# Reading a Helical Surface: A Nanobody Against an Archaeal TFIIB Domain

The target is the cyclin-like domain of a TFIIB-type transcription factor from a Nitrososphaeraceae archaeon, a relative of the proteins that help RNA polymerase start transcription. The site is almost entirely helical, and its chemistry is mixed. I55, Y85, L88, I92 and L93 offer greasy surface, while N59, Q33 and Q96 want polar partners, and R25, R89 and D36 carry charge. A binder has to cover the first group without leaving the others unsatisfied.

The binder is a nanobody, which reaches its target through three loops, CDR1 to CDR3. In the starting design, M55 of CDR2 covers I55, Y85, R89 and I92, D29 of CDR1 forms a salt bridge with target R25, and L103 of CDR3 lies against Q33, V34, S37 and I92.

Structures and outcomes here are all computed: a structure prediction model's score for the interface, not a laboratory assay, decides how each mutant ranks. Each mutant is compared with the running best, the top design so far.

Target sequence: MPLIDPVKCVLKLANKTGVSEKIKRAGIAYMKQVMDSNASAGRDPMGLAATVLYIACQNYGDRSRSQKYFADAAGISDVTIRNRYQELRRKILVYQHK

Starting nanobody: QVQLVESGGGSVQAGGSLRLSCAASGKIDDVLGYGWFRQAPGKEREGVAALDVLMQSTYYADSVKGRFTVSLDNAKNTVYLQMNSLKPEDTALYYCAARVGRLKLTINPADYDYWGQGTQVTVSA

Predicted starting complex, target first:
Amino acid sequence: MPLIDPVKCVLKLANKTGVSEKIKRAGIAYMKQVMDSNASAGRDPMGLAATVLYIACQNYGDRSRSQKYFADAAGISDVTIRNRYQELRRKILVYQHK
Amino acid sequence: QVQLVESGGGSVQAGGSLRLSCAASGKIDDVLGYGWFRQAPGKEREGVAALDVLMQSTYYADSVKGRFTVSLDNAKNTVYLQMNSLKPEDTALYYCAARVGRLKLTINPADYDYWGQGTQVTVSA
Repeated sequence: MPLIDPVKCVLKLANKTGVSEKIKRAGIAYMKQVMDSNASAGRDPMGLAATVLYIACQNYGDRSRSQKYFADAAGISDVTIRNRYQELRRKILVYQHK
Repeated sequence: QVQLVESGGGSVQAGGSLRLSCAASGKIDDVLGYGWFRQAPGKEREGVAALDVLMQSTYYADSVKGRFTVSLDNAKNTVYLQMNSLKPEDTALYYCAARVGRLKLTINPADYDYWGQGTQVTVSA
């Protein structure tokens, strides 16, 4: 089976949800860093895409879309997006301590 | 290429407050972290606060925890350092720094790629 590219999942979801180009670019940058940090291993790419796009929206002031909105658009549960969010948070904190 | 311009430094009496600003411009889409650093005369540069752009998580040096707050306004590409309950020991040249790449929350200056010129903060007794 061909590998599912998480960056392409961000693009697909961004186009489906109609987020701004600034938010789409941020989501792509975030996903590339998630992949480079090995934080994507073993996780559903669409679930990660929903999470990074939600984060990008929040960071750029588009708070009209909920976690549930992105979860529904990506075909995942609210619990999944919440869990991915917390997992990414923990990965960042781990790198702070050498 | 990222440019950082600090402002808001000055003189204040102990117990006072200052708010530093750091305006970021250039290729800022790649910036994933910001930090505030300071250097007093005769001392090494030390990390004060760090902010991760992705999660907006923050980390503070023990010496400032509870008194300083770092924040980011993505719409303005501006990082702030709110400094409350200032002490003479906080007197230093304060630098804003930006980090591209890596998911990391760090106050190690070696992890930062772009630096501002600094803004002086002086706290009198």

Residues are numbered sequentially along each chain, not by an antibody scheme.

## 1. Q56E

This mutant changes Q56, in CDR2, to glutamate, and it ranks lower than the starting design. Q56 hydrogen-bonds to target N59 and rests against it. With E56, the model no longer places the residue reliably. The two side chains are nearly the same size, so the likely culprit is the new negative charge, which neutral N59 does little to offset. Q56 stays.

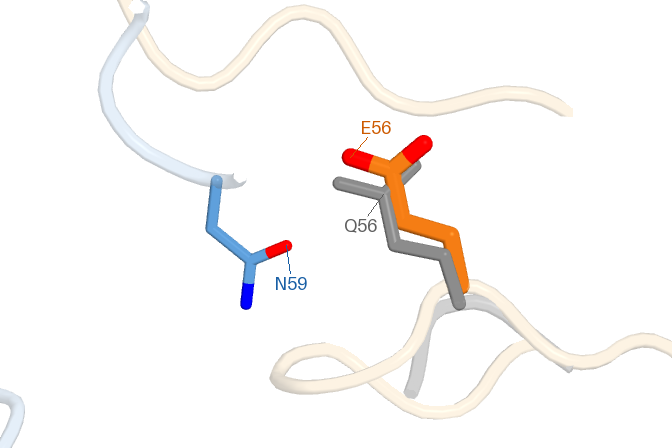
Q56E laid onto the earlier design's pose, with the old side chain in gray, the new one in orange and target residue N59 in blue. These views use one predicted model apiece and draw its polar contacts as dashes; a bond that most other predictions lack is treated as absent in the text.

## 2. S57L

Next, S57 in CDR2 becomes leucine, and the modelled interface improves. S57 makes only marginal contact with target R89. L57 lies against R89, I92 and L93, so a small polar residue gives way to a greasy one beside greasy neighbors, which probably helps. The gain has a price elsewhere: L32 loses its contact with Y30, the R102 backbone loses its hydrogen bond to Q33, and L103 moves off I92. L57 is carried forward.

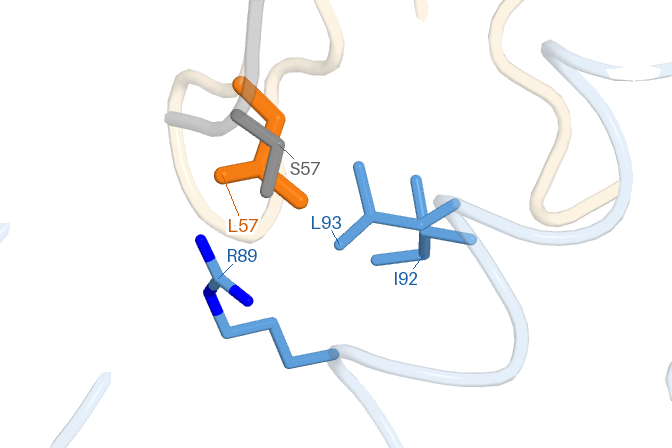
S57L, with target residues R89, I92 and L93.

## 3. L54I

Here L54, in the middle of CDR2, becomes isoleucine, and the mutant is a far poorer predicted binder. L54 sits against Y30 and I92 of the target, and its backbone hydrogen-bonds to N59. With I54, the residue has no dependable placement. Isoleucine is just as greasy as leucine but branches closer to the backbone, so shape may matter here more than polarity. L54 is kept.

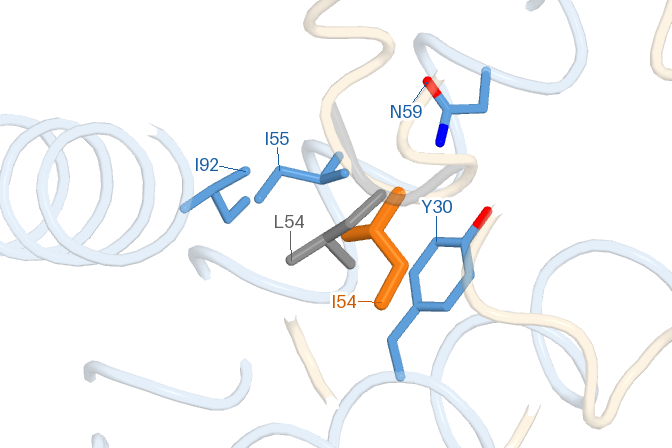
L54I laid onto the earlier design's pose, with target residues Y30, I55, N59 and I92.

## 4. D52L/M55L

Two CDR2 residues change together: D52 and M55 both become leucine. The double mutant is far superior by the score. Residue 52 touches I92 before and after, but an acid there has been replaced by a greasy side chain, a more natural partner for isoleucine. Residue 55 keeps its whole set of neighbors: I55, Y85, L88, R89 and I92. Q56 regains contact with N59 and L103 with I92, while Y59 lets go of Q96 and K104 of Y95. Removing the acid is a plausible source of the gain, but the pair was tested only as a pair, so the credit can't be divided. Both leucines join the running best.

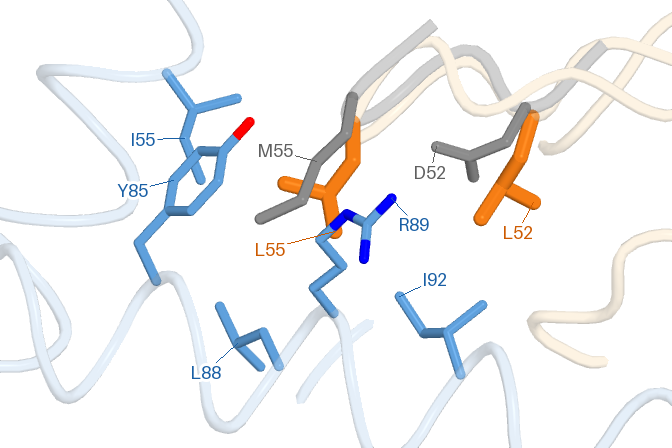
M55L and D52L, with target residues I55, Y85, L88, R89 and I92.

## 5. V53H/L105E

This mutant pairs V53H in CDR2 with L105E in CDR3, and its modelled interface deteriorates badly. V53 leans on Y30 and makes a backbone hydrogen bond to N59; L105 lies against Q96. Neither replacement is placed with confidence. Both changes put a more polar side chain where a greasy one had been, which may be the common problem, but the result doesn't show which change does the damage. V53 and L105 remain.

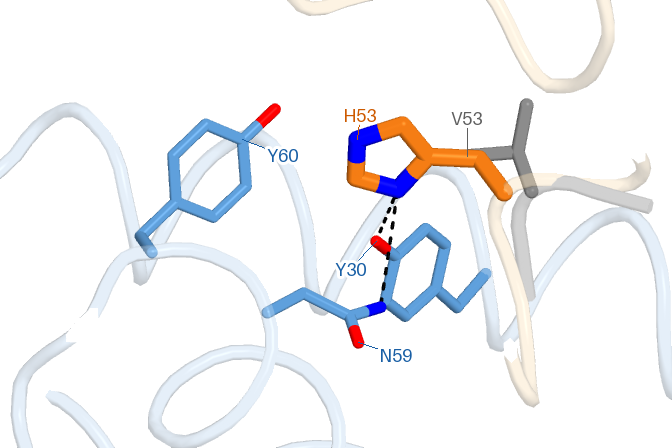
V53H, with target residues Y30, N59 and Y60.

## 6. L105Y

L105 is now changed alone, to tyrosine, and the mutant is predicted to bind less well. The contacts don't explain why. Y105 still lies against Q96, and its backbone even gains a hydrogen bond to that residue. Perhaps the bulkier ring fits less comfortably, but nothing in the list of contacts confirms it. L105 stays.

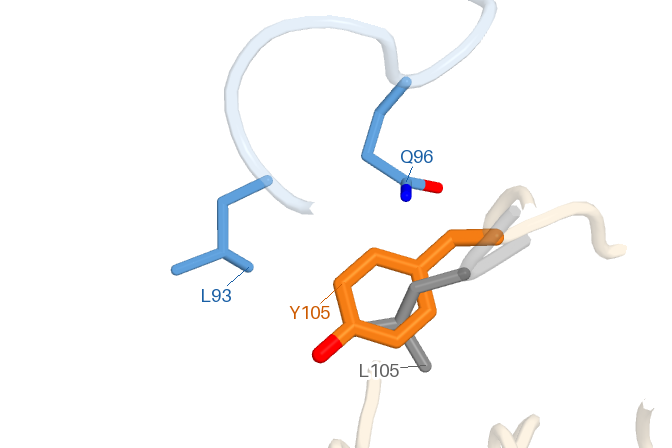
L105Y, with target residues L93 and Q96.

## 7. L52Y

L52, one of the leucines brought in by the double mutant, becomes tyrosine. The change is predicted to diminish binding severely. Y52 still touches I92, so the direct contact survives, but V53 loses Y30 and L57 loses L93. A larger side chain with a polar hydroxyl may disturb the way CDR2 settles on the helices. L52 is retained.

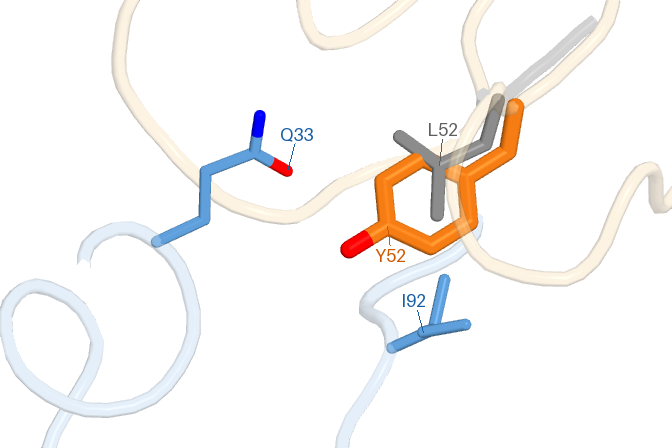
L52Y, with target residues Q33 and I92.

## 8. V31A

V31, in CDR1, is trimmed to alanine, and the score hardly moves. Both the valine and the alanine only graze Q33, so there is little contact to lose at this position. L57 does give up its contact with L93, apparently without much consequence. With no clear gain, the running best keeps V31.

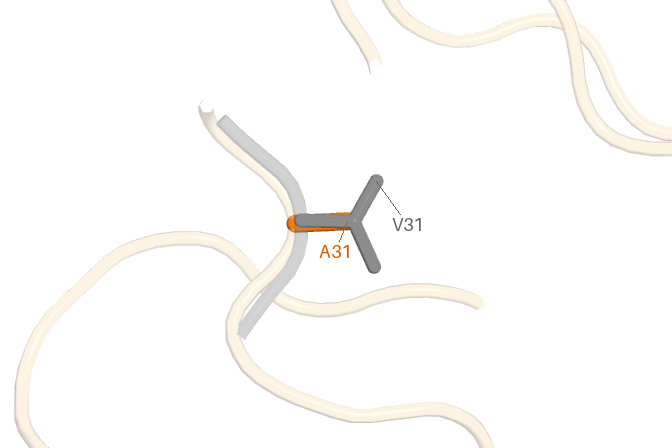
V31A, with no target residue close enough to be drawn.

## 9. L54K

L54 is changed again, this time to lysine, and the mutant ranks far lower. The leucine rests on Y30 while its backbone hydrogen-bonds to N59; the lysine has no trustworthy placement. A positive charge is a poor replacement for a greasy side chain in this spot, which probably accounts for much of the loss. L54 stays.

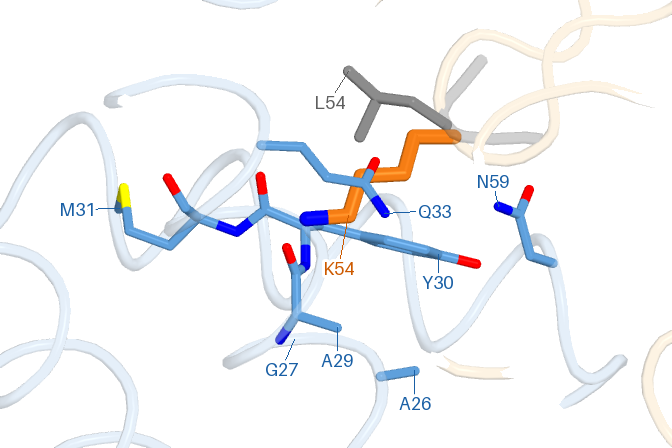
L54K laid onto the earlier design's pose, with nearby target residues including Y30, Q33 and N59.

## 10. L55V

L55 in CDR2 is shortened to valine, and the result is a far inferior design by the score. L55 touches I55, Y85, L88, R89 and I92, whereas V55 keeps only R89. Valine is greasy too, so the likely problem is size: it is too small to cover the same surface. L55 is kept.

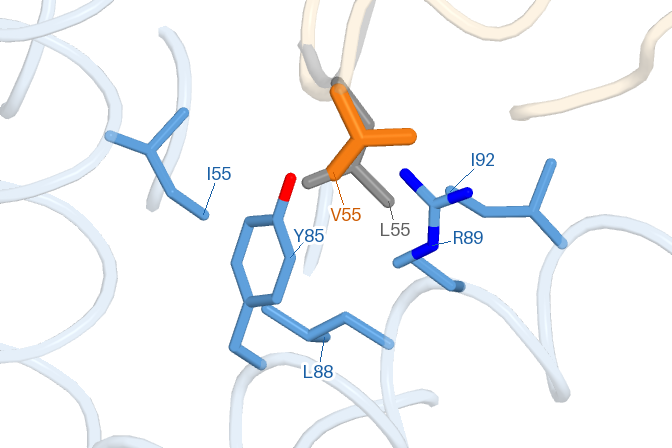
L55V, with target residues I55, Y85, L88, R89 and I92.

## 11. L54Q

At position 54, glutamine now replaces leucine, and predicted binding again drops sharply. The contact with Y30 and the backbone hydrogen bond to N59 are no longer modelled with any confidence. Glutamine is uncharged, so charge can't be the whole story at this position; the loss of greasy character is a reasonable explanation here. The running best still carries L54.

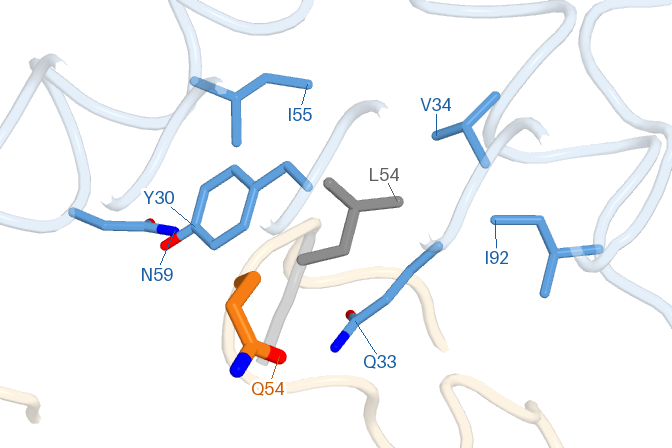
L54Q, with target residues including Y30, I55, N59 and I92.

## 12. L55R

L55 is swapped for arginine, and the modelled interface becomes much worse. None of the leucine's five contacts survives in a reliable placement. Arginine brings a positive charge to a mostly greasy pocket that already holds the target's own R89, so both poor matching and repulsion are likely. L55 remains.

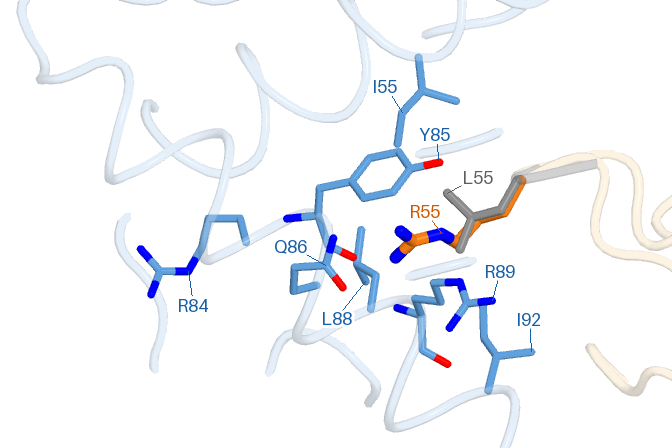
L55R laid onto the earlier design's pose, with target residues including I55, Y85, L88, R89 and I92.

## 13. L32Y

L32, in CDR1, becomes tyrosine, and this mutant is a better predicted binder. L32 touches only Q33. Y32 keeps that contact and adds a hydrogen bond to D36, while the backbone of neighboring V31 gains one to Q33. The surroundings here are polar, so a greasy leucine is probably a poor match for them. Y32 enters the running best.

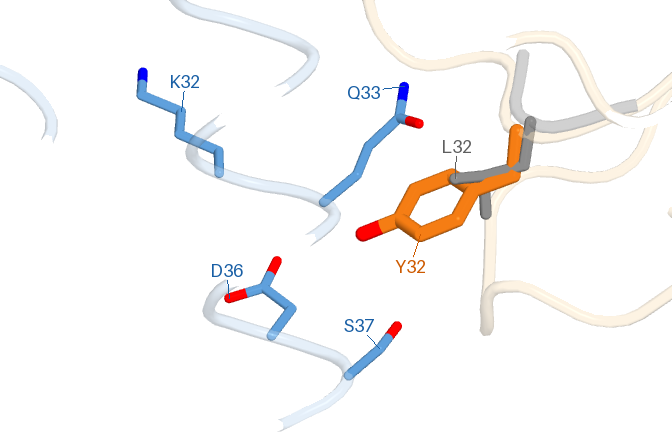
L32Y, with target residues K32, Q33, D36 and S37.

## 14. V31I

V31 is enlarged to isoleucine, and the ranking is essentially unchanged. The backbone hydrogen bond to Q33 is there with either residue, as expected of a contact that doesn't depend on the side chain. D29 loses its packing against R25, with no visible effect on the score. V31 stays.

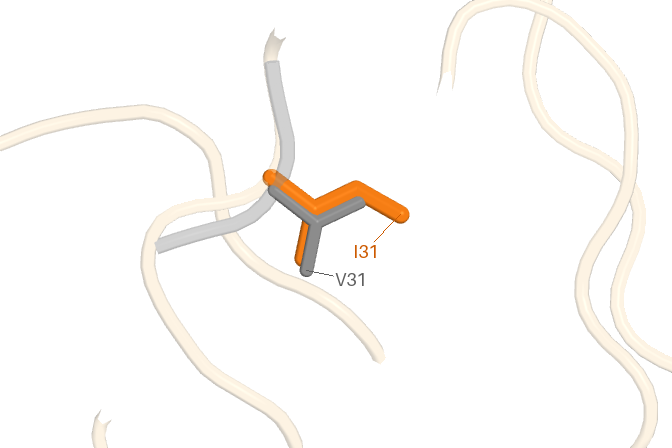
V31I, with no target residue close enough to be drawn.

## 15. Y32G

Y32 is cut back to glycine, and the mutant scores about level with the running best. That is surprising from the contacts: the hydrogen bond to D36 disappears, little of the touch on Q33 remains, and V31 loses its backbone hydrogen bond. The tyrosine's own contacts therefore seem to add little to the score. Removing the leucine may have mattered more than what replaced it. Y32 is kept.

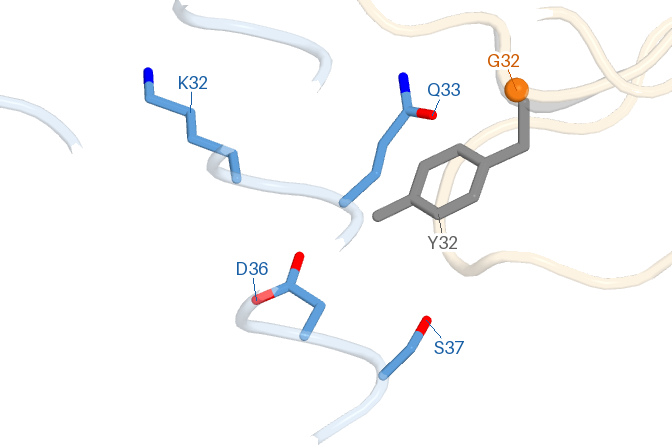
Y32G, with target residues K32, Q33, D36 and S37.

## 16. V31I/L54I

V31I returns, now joined by L54I, and the pair makes no real difference to the score. I54 keeps both the contact with Y30 and the backbone hydrogen bond to N59, and I31 keeps its backbone bond to Q33. D29 again loses its packing on R25. The same L54I change was severely damaging in the earlier background, before L52, L55 and Y32 were present. The newer surroundings seem to tolerate it, though which of them matters is unknown. Neither change is adopted.

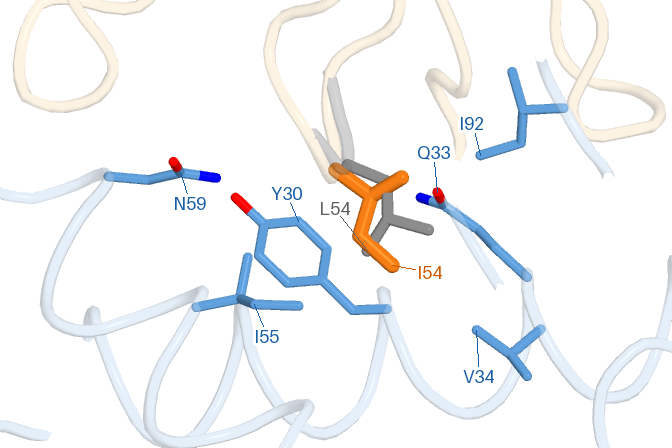
L54I, with target residues including Y30, Q33, I55, N59 and I92.

## The design that stands

The overall best is the L32Y mutant, which carries L32Y, D52L, M55L and S57L relative to the start. It ranks far higher than the starting design, and its interface is modelled with confidence.

Final nanobody: QVQLVESGGGSVQAGGSLRLSCAASGKIDDVYGYGWFRQAPGKEREGVAALLVLLQLTYYADSVKGRFTVSLDNAKNTVYLQMNSLKPEDTALYYCAARVGRLKLTINPADYDYWGQGTQVTVSA

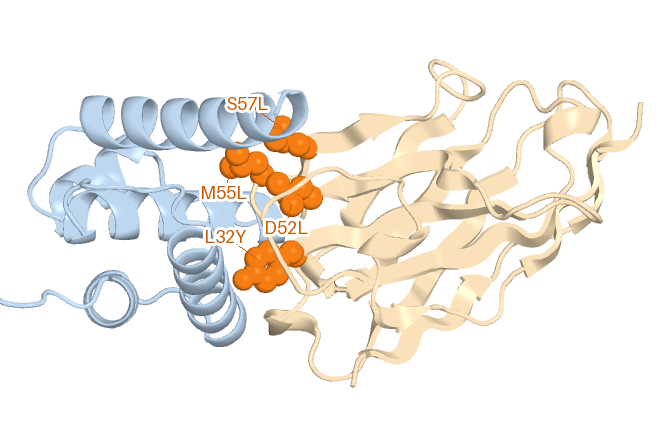
The whole final complex, with the target in pale blue, the binder in pale orange and the side chains that differ from the start as orange spheres.

## What this target wants from a binder

The predictions favor a greasy CDR2 set against the I55, Y85, L88 and I92 surface. Position 55 is the clearest case: it wants leucine, since valine is too small and arginine brings the wrong charge. Position 52 also favors leucine over tyrosine, and probably over aspartate, though that swap was tested only alongside M55L. Leucine at 57 is preferred to serine.

Position 54 needs a greasy side chain, not lysine or glutamine. Leucine is the safer choice, because isoleucine's fate depends on the rest of the design. Beside N59, neutral glutamine at 56 is favored over glutamate. At 105, near Q96, leucine is preferred to tyrosine, for reasons the contacts leave open. V53 is best left alone, although the case against histidine rests on a double mutant.

CDR1 is more forgiving. Position 31 accepts alanine, valine or isoleucine, and position 32 does as well with glycine as with tyrosine, while leucine ranks lower. D29, N74 and L103 make sensible contacts in the final model, but no change tested them. The main things to avoid are charge or lost bulk at the greasy center of CDR2, and the assumption that an extra hydrogen bond always raises the score.